Minibinder edits against a Colwellia Rap1a domain protein

A tryptophan, one helical turn from a histidine, marks the binding site on the target, a Rap1a immunity protein domain-containing protein from unclassified Colwellia. The sequence shown may be a single domain of it. All structures here are generated by a model, and the effects on binding are predicted from them rather than measured.

Target sequence: MKILIFLALLSTPFFSQAEAGGNELLERCQLAVDIFDGKELKEGSDWKAHSCVAYITGLTTMNSLYSSDEFKKKDNKYFCRPQGVTNSQAVRVVLKHLKNNPKDLHESRTFLAVLALREAFSCKV

Starting binder, 88 residues: GVMLKRVKKAKEKLLKLSKESGSKEANEMLKFVEENFDEIIEKGKKDLKLRLNFNAKMAEHIEKMEKKGDEKIADAAYKFLLLVKAYL

Predicted starting complex, target first:
Amino acid sequence: MKILIFLALLSTPFFSQAEAGGNELLERCQLAVDIFDGKELKEGSDWKAHSCVAYITGLTTMNSLYSSDEFKKKDNKYFCRPQGVTNSQAVRVVLKHLKNNPKDLHESRTFLAVLALREAFSCKV
Amino acid sequence: GVMLKRVKKAKEKLLKLSKESGSKEANEMLKFVEENFDEIIEKGKKDLKLRLNFNAKMAEHIEKMEKKGDEKIADAAYKFLLLVKAYL
Repeated sequence: MKILIFLALLSTPFFSQAEAGGNELLERCQLAVDIFDGKELKEGSDWKAHSCVAYITGLTTMNSLYSSDEFKKKDNKYFCRPQGVTNSQAVRVVLKHLKNNPKDLHESRTFLAVLALREAFSCKV
Repeated sequence: GVMLKRVKKAKEKLLKLSKESGSKEANEMLKFVEENFDEIIEKGKKDLKLRLNFNAKMAEHIEKMEKKGDEKIADAAYKFLLLVKAYL
């Protein structure tokens, strides 16, 4: 009886970490864009804005590695960012998509961000 | 342009807070930023290895600030780093 109670308590918490989704990304990318626009955030909030920018730049960096000769997987790109498009533009694109699609905010942040970037920066023929 | 102006303003705030602290960890971060800022701004858009190394070194400095409990400097460093990333 005591062993079963402990096993049940131990099995409960691990599912909560998979619930991070579009709502958190929306909040943090809004804070990042506010900084891009010259606004000051509440003290202690800049790390949240950094979290958005780090996440989006990680995605764009990883996506661009598929065009390198070392990987030879040019056809596996999820999106094709034009030369000269900055990471700040990528963040703004993702934020706009999240704001325009509130019905989808329960989905994973990776799915939403990649979808937004692919729609804005399609890989044409 | 406007984004570089934002980056420079965040740099100056970070450096000011680091000088006011005077801690070993803050001075190490200050020295790193002063020595590497011009290079990352001038070359970072085209040099992936330089970007990744700068980002990794900044993350190490921010972690040291967080472990020391210096949340004000860590937050200023987060703002600086996100703006560098966004500019590049």

The binder meets the target mainly through helix 4, with some contacts from helix 1. Each design makes one edit to the binder and is compared with the baseline, the best design up to that point.

Design 1. Next to the baseline, the p.Asp75Ser variant is predicted to bind the target far worse. The binder's Asp75, in helix 4, hydrogen-bonds to the backbone of target Gly44, Asp46 and Trp47, despite lying near the like charge of Asp46. The serine variant has no reliable modelled pose. Its short, neutral side chain probably cannot replace a carboxylate that engages this stretch of backbone.

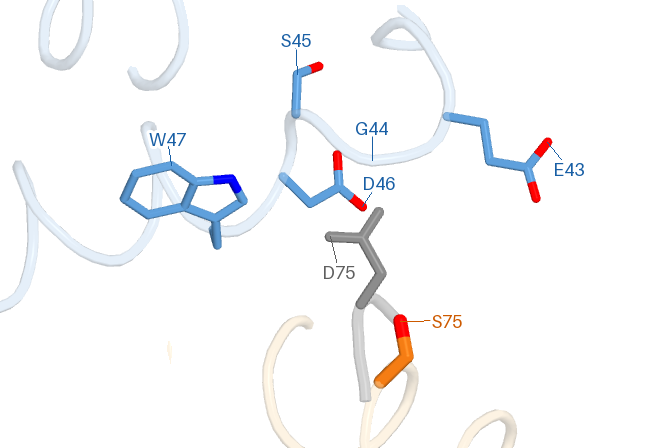
The p.Asp75Ser edit beside target Gly44, Asp46 and Trp47, with the old side chain gray, the new one orange and the target's residues blue. The close-ups each come from a single predicted structure, whose polar contacts are dashed; a bond that most other predictions lack is treated as absent in the text.

Design 2. With p.Arg6Ala present, the binder's hold on the target is expected to loosen greatly. Arg6 reaches from binder helix 1 to hydrogen-bond with the backbone of target Phe36 and Asp37 and to rest against Gly38. Alanine has neither the reach nor the donor groups, which may be why the model cannot place this variant with confidence.

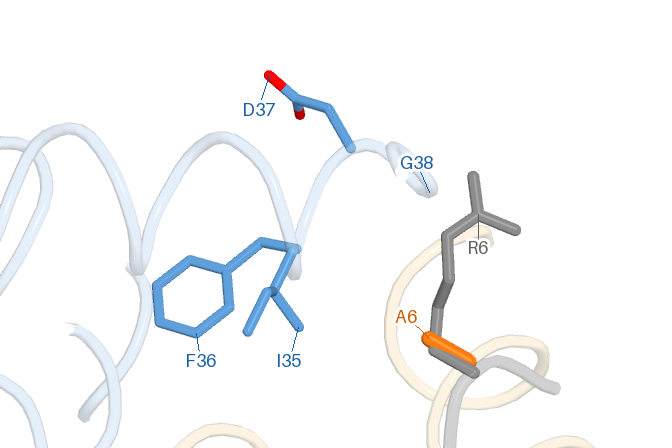
The p.Arg6Ala edit beside target Phe36, Asp37 and Gly38.

Design 3. Predicted consequence of p.Tyr78Phe: greatly weakened binding. Tyr78, in binder helix 4, lies against target Asp46, Trp47 and His50. Phenylalanine keeps the ring and lacks only the hydroxyl, yet no dependable pose emerges. The hydroxyl has no modelled hydrogen bond to the target, so the contacts do not explain the size of the loss.

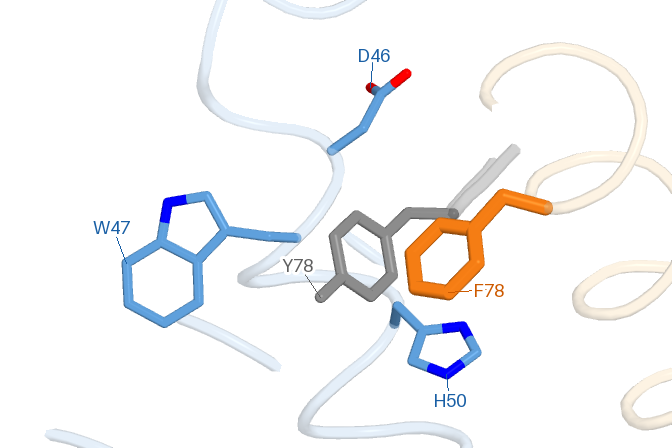
The p.Tyr78Phe edit beside target Asp46, Trp47 and His50.

Design 4. Relative to the baseline, p.Lys85Ala is predicted to be detrimental to binding. Lys85, late in binder helix 4, hydrogen-bonds to target His50 through its side chain and to target Asn87 through its backbone. Alanine keeps only the backbone bond. The likely cost is that His50 loses a polar partner.

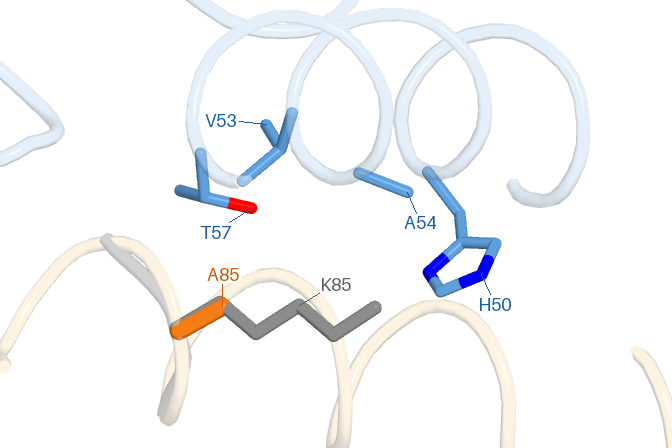
The p.Lys85Ala edit beside target His50, Val53, Ala54 and Thr57.

Design 5. Compared with the baseline, the p.Asp75Ala variant binds far worse in the prediction. A methyl group cannot accept the hydrogen bonds that the binder's aspartate makes with the backbone of target Gly44, Asp46 and Trp47, and the complex has no trustworthy pose. Removing the charge near target Asp46 apparently does not make up for losing those bonds.

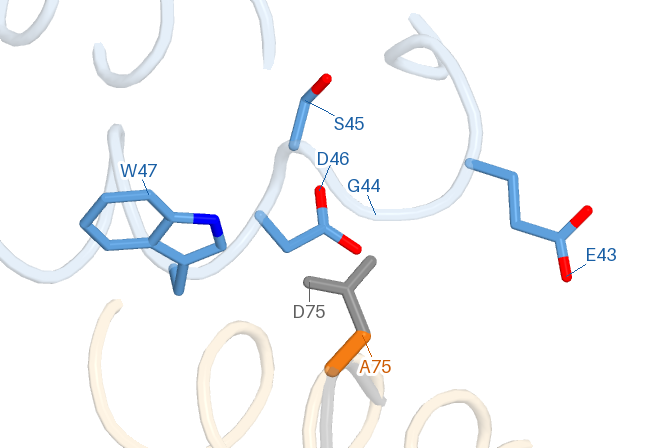
The p.Asp75Ala variant laid onto the earlier design's pose, beside target Gly44, Asp46 and Trp47.

Design 6. Once p.Ala86Met is in place, the binder's predicted grip slackens sharply. Ala86, at the end of binder helix 4, touches target Phe36 and Ser88 and forms a backbone-to-backbone hydrogen bond with Ser88. The methionine variant cannot be positioned reliably. With the main chains this close, there is probably no room for a long side chain.

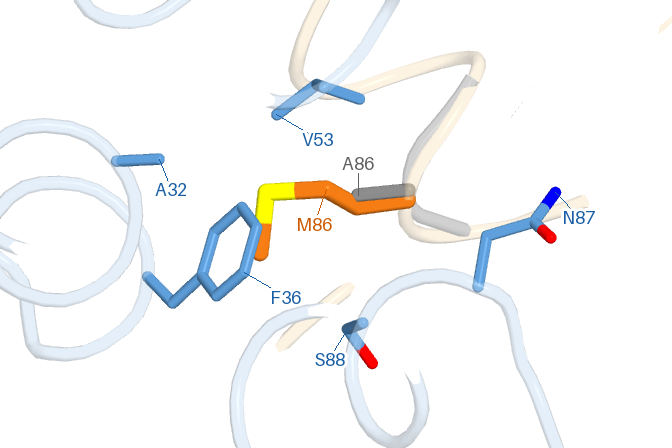
The p.Ala86Met variant laid onto the earlier design's pose, beside target Phe36, Val53, Asn87 and Ser88.

Design 7. The computed consequence of p.Leu81Tyr is much weaker binding. Leu81, in binder helix 4, leans on target His50. Tyrosine could in principle stack with a histidine or hydrogen-bond to it, but the model finds no convincing arrangement for this variant. The long phenol side chain may be too large for the space.

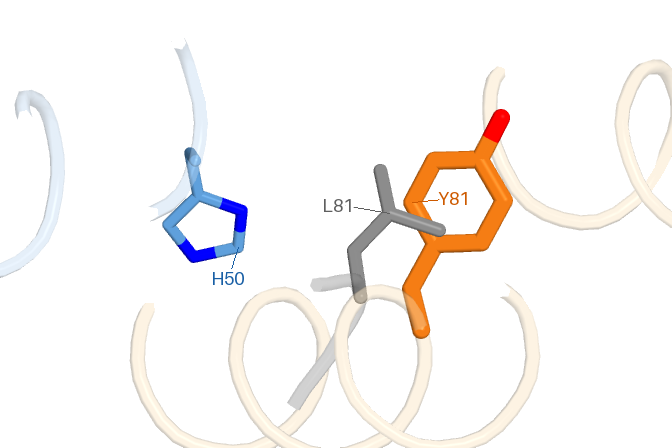
The p.Leu81Tyr edit beside target His50.

Design 8. The edit p.Tyr78Trp is expected to be highly detrimental relative to the baseline. The binder's tyrosine fits against target Asp46, Trp47 and His50, whereas the tryptophan variant's pose is uncertain. Since phenylalanine also fares badly, aromatic character alone seems insufficient. The site may need tyrosine's particular shape and polar tip.

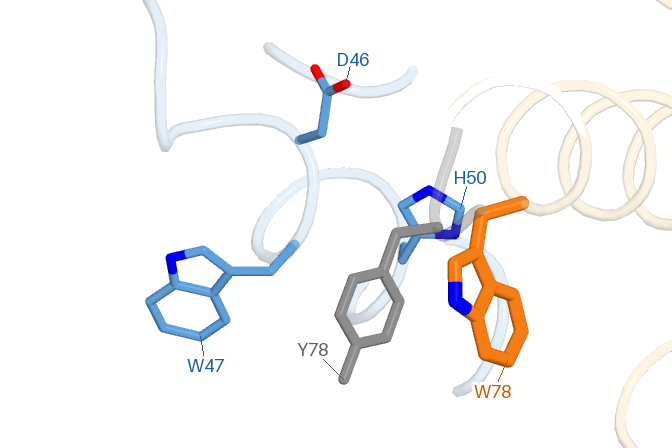
The p.Tyr78Trp edit beside target Asp46, Trp47 and His50.

Design 9. Next to the baseline, the p.Ala86Gly variant is predicted to bind better. Glycine gives up alanine's packing on target Phe36 and Ser88, but keeps the main-chain hydrogen bond with Ser88 and adds another from its backbone to that residue. Binder Lys85 also comes to rest on target Val53. Removing the methyl plausibly lets the helix end settle closer. This edit is carried forward in the new baseline.

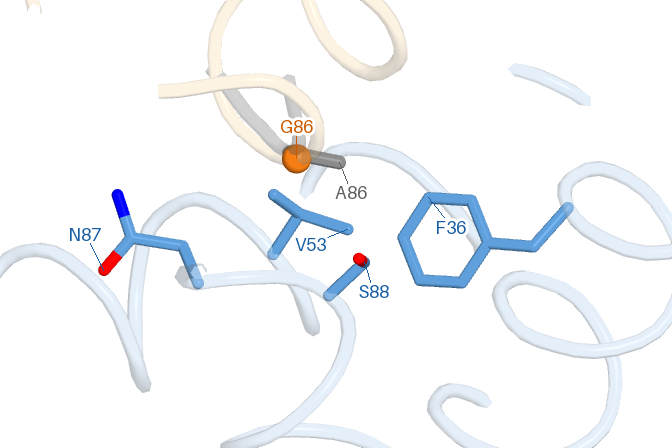
The p.Ala86Gly edit beside target Phe36, Val53, Asn87 and Ser88.

Design 10. With p.Asp75Ser introduced on the Gly86 baseline, the binder's hold is expected to loosen. Here binder Asp75 packs against target Gly44 and Asp46 and hydrogen-bonds to the backbone of Asp46. Serine makes a hydrogen bond to Asp46 itself but loses the packing and the backbone bond. The penalty is milder than in design 1, though the hydroxyl again seems a poor substitute for the carboxylate.

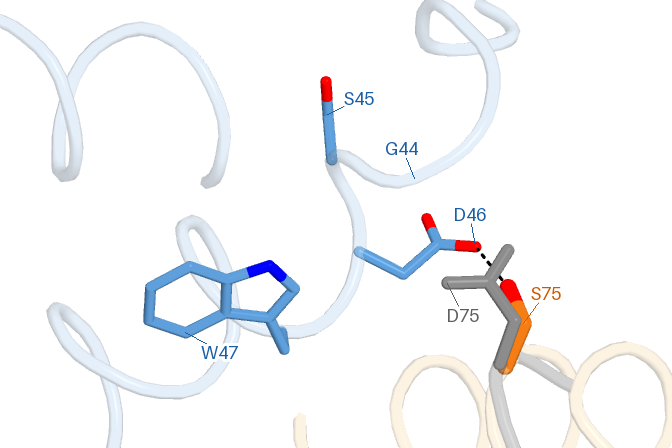
The p.Asp75Ser edit beside target Gly44, Ser45, Asp46 and Trp47.

Design 11. Predicted consequence of p.Lys85Met: weakened binding. Methionine keeps lysine's packing on target Val53 and its backbone bond to Asn87, and also reaches target Thr57. The hydrogen bond to target His50 disappears, as does the one from binder Asp75 to the backbone of target Asp46. Together with design 4, this suggests that nonpolar contact does not compensate for leaving His50 without a partner.

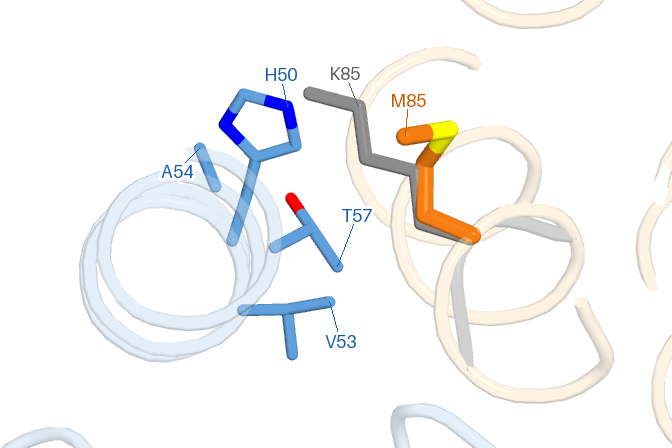
The p.Lys85Met edit beside target His50, Val53, Ala54 and Thr57.

Design 12. Relative to the baseline, p.Leu88Asn is predicted to be very harmful to binding. Leu88, the binder's last residue, sits in a loop beyond helix 4 and only grazes target Thr86 and Asn87. With the polar asparagine there, the model gives no credible pose. Such faint contacts do not account for so large an effect.

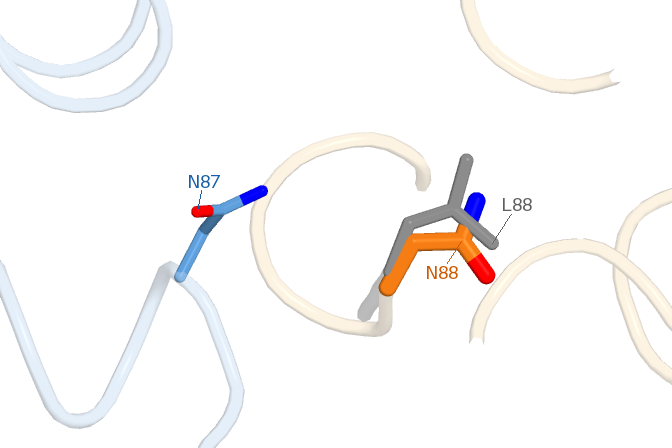
The p.Leu88Asn edit beside target Asn87.

Design 13. Against the baseline, the p.Leu88Phe variant is computed to bind better. The ring brushes target Arg81 and Val85 as well as Thr86 and Asn87, all lightly. Elsewhere, binder Arg6 gains packing on target Phe36, while binder Lys85 loses its contact with target Val53. The benefit may come indirectly, from a small shift in how the binder sits. Phe88 joins Gly86 in the baseline.

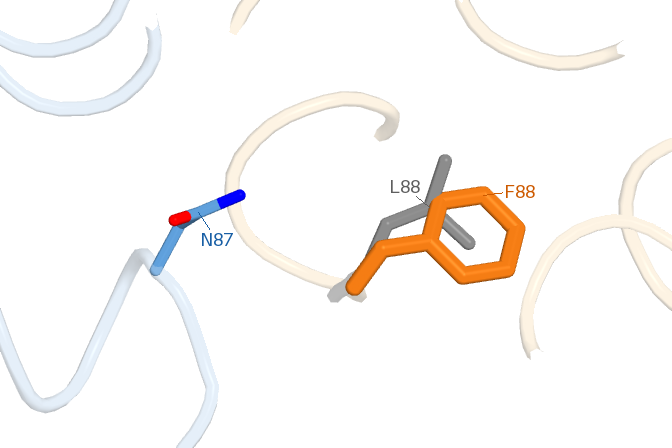
The p.Leu88Phe edit beside target Asn87.

Design 14. If p.Gly86His is present, the binder's hold is predicted to loosen greatly. Binder Gly86 hydrogen-bonds to target Ser88 using only its backbone, and the histidine variant yields no reliable complex. As with methionine, a bulky side chain probably keeps the main chains apart.

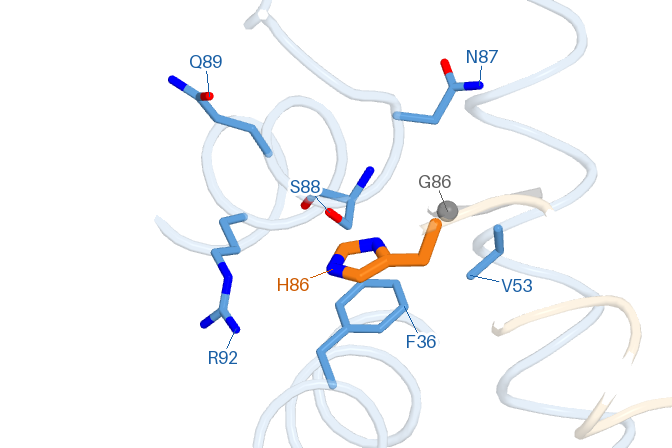
The p.Gly86His variant laid onto the earlier design's pose, beside target Phe36, Val53, Asn87 and Ser88.

Design 15. The expected consequence of p.Phe88Ile is much weaker binding. Isoleucine skims target Thr86 and Asn87 but no longer reaches Arg81 or Val85. Binder Arg6 loses its packing on target Phe36, and binder Lys85 regains target Val53. These contacts resemble those seen with leucine and leave the size of the drop unexplained, but hydrophobicity alone appears not to be enough here.

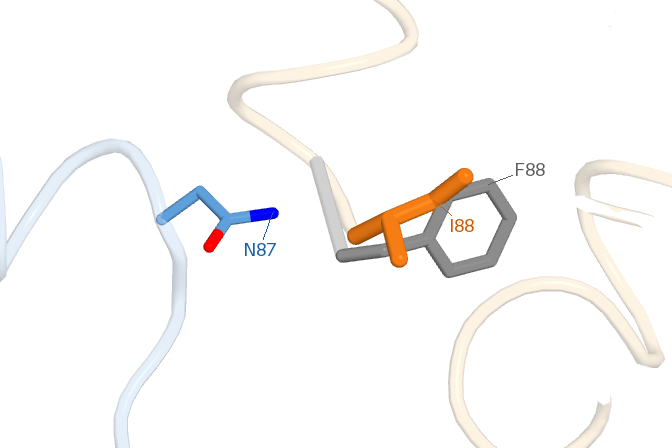
The p.Phe88Ile edit beside target Asn87.

Design 16. Relative to the baseline, p.Leu81His is predicted to be beneficial for binding. Histidine keeps leucine's packing on target His50 and adds a hydrogen bond to it. Binder Lys85 gives up its own bond to His50 and lies against target Val53 and Ala54, while binder Asp75 gains a bond to the backbone of target Ser45. The compact imidazole seems to supply a polar partner where tyrosine may be too long. His81 is carried forward with Gly86 and Phe88.

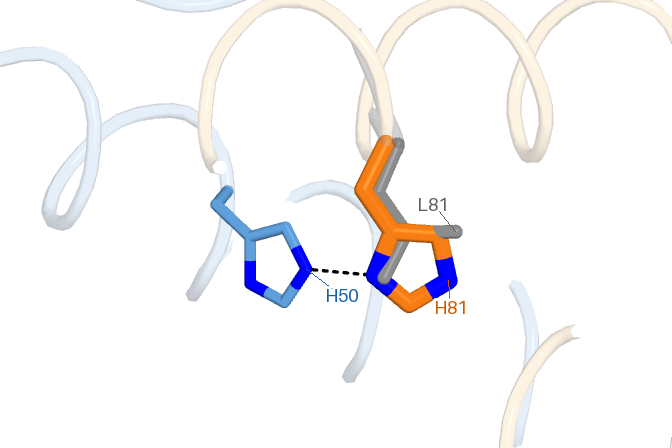
The p.Leu81His edit beside target His50.

Design 17. Next to the baseline, the p.Tyr78Ser variant is predicted to bind far worse. Serine retains a hydroxyl but lacks the ring that lies against target Asp46, Trp47 and His50, and its complex cannot be modelled with confidence. Neither a ring nor a hydroxyl alone appears to stand in for the binder's tyrosine.

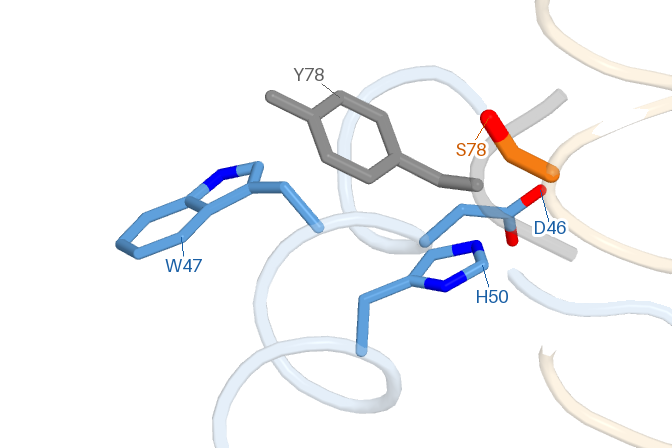
The p.Tyr78Ser edit beside target Asp46, Trp47 and His50.

The best design overall is design 16, which carries p.Leu81His/p.Ala86Gly/p.Leu88Phe. It is predicted to bind far better than the starting binder, and its interface is modelled with confidence.

Final binder: GVMLKRVKKAKEKLLKLSKESGSKEANEMLKFVEENFDEIIEKGKKDLKLRLNFNAKMAEHIEKMEKKGDEKIADAAYKFHLLVKGYF

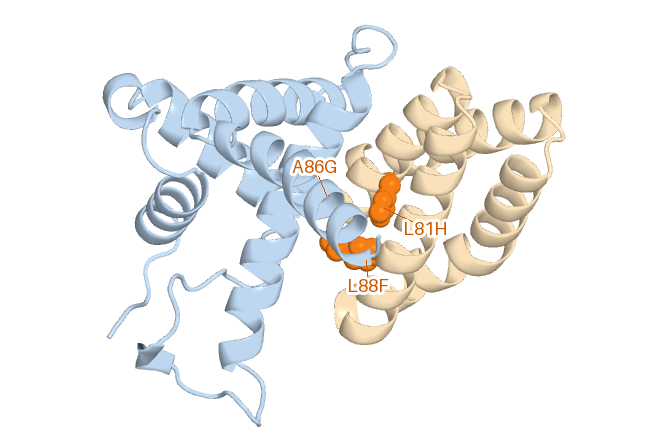
The whole final complex, with the target pale blue, the binder pale orange and the side chains that differ from the start as orange spheres.

For this target, the predictions favor a binder that hydrogen-bonds to exposed backbone: Arg6 to target Phe36 and Asp37, Asp75 to target Gly44, Ser45 and Asp46, and Gly86 to target Ser88. They favor tyrosine at binder position 78, against target Asp46, Trp47 and His50. They also favor a polar partner for His50, best supplied by histidine at position 81, with Lys85 then lying along target Val53 and Ala54. Phenylalanine is preferred at position 88, although its contacts do little to show why.

Binder Met3, Leu82 and Leu83 cover the hydrophobic patch formed by target Ile35, Phe36, Ala49 and Val53. Binder Lys79 forms a salt bridge with target Glu40, and binder Leu48 touches target Thr61. None of these was edited, so their importance is untested.

The predictions argue against shortening the binder's Arg6 or Asp75, replacing Tyr78 even with another aromatic residue, and putting anything bulky at position 86. They also disfavor tyrosine at 81, asparagine or isoleucine at 88, and a nonpolar residue at 85, at least while that lysine is the hydrogen-bond partner of target His50.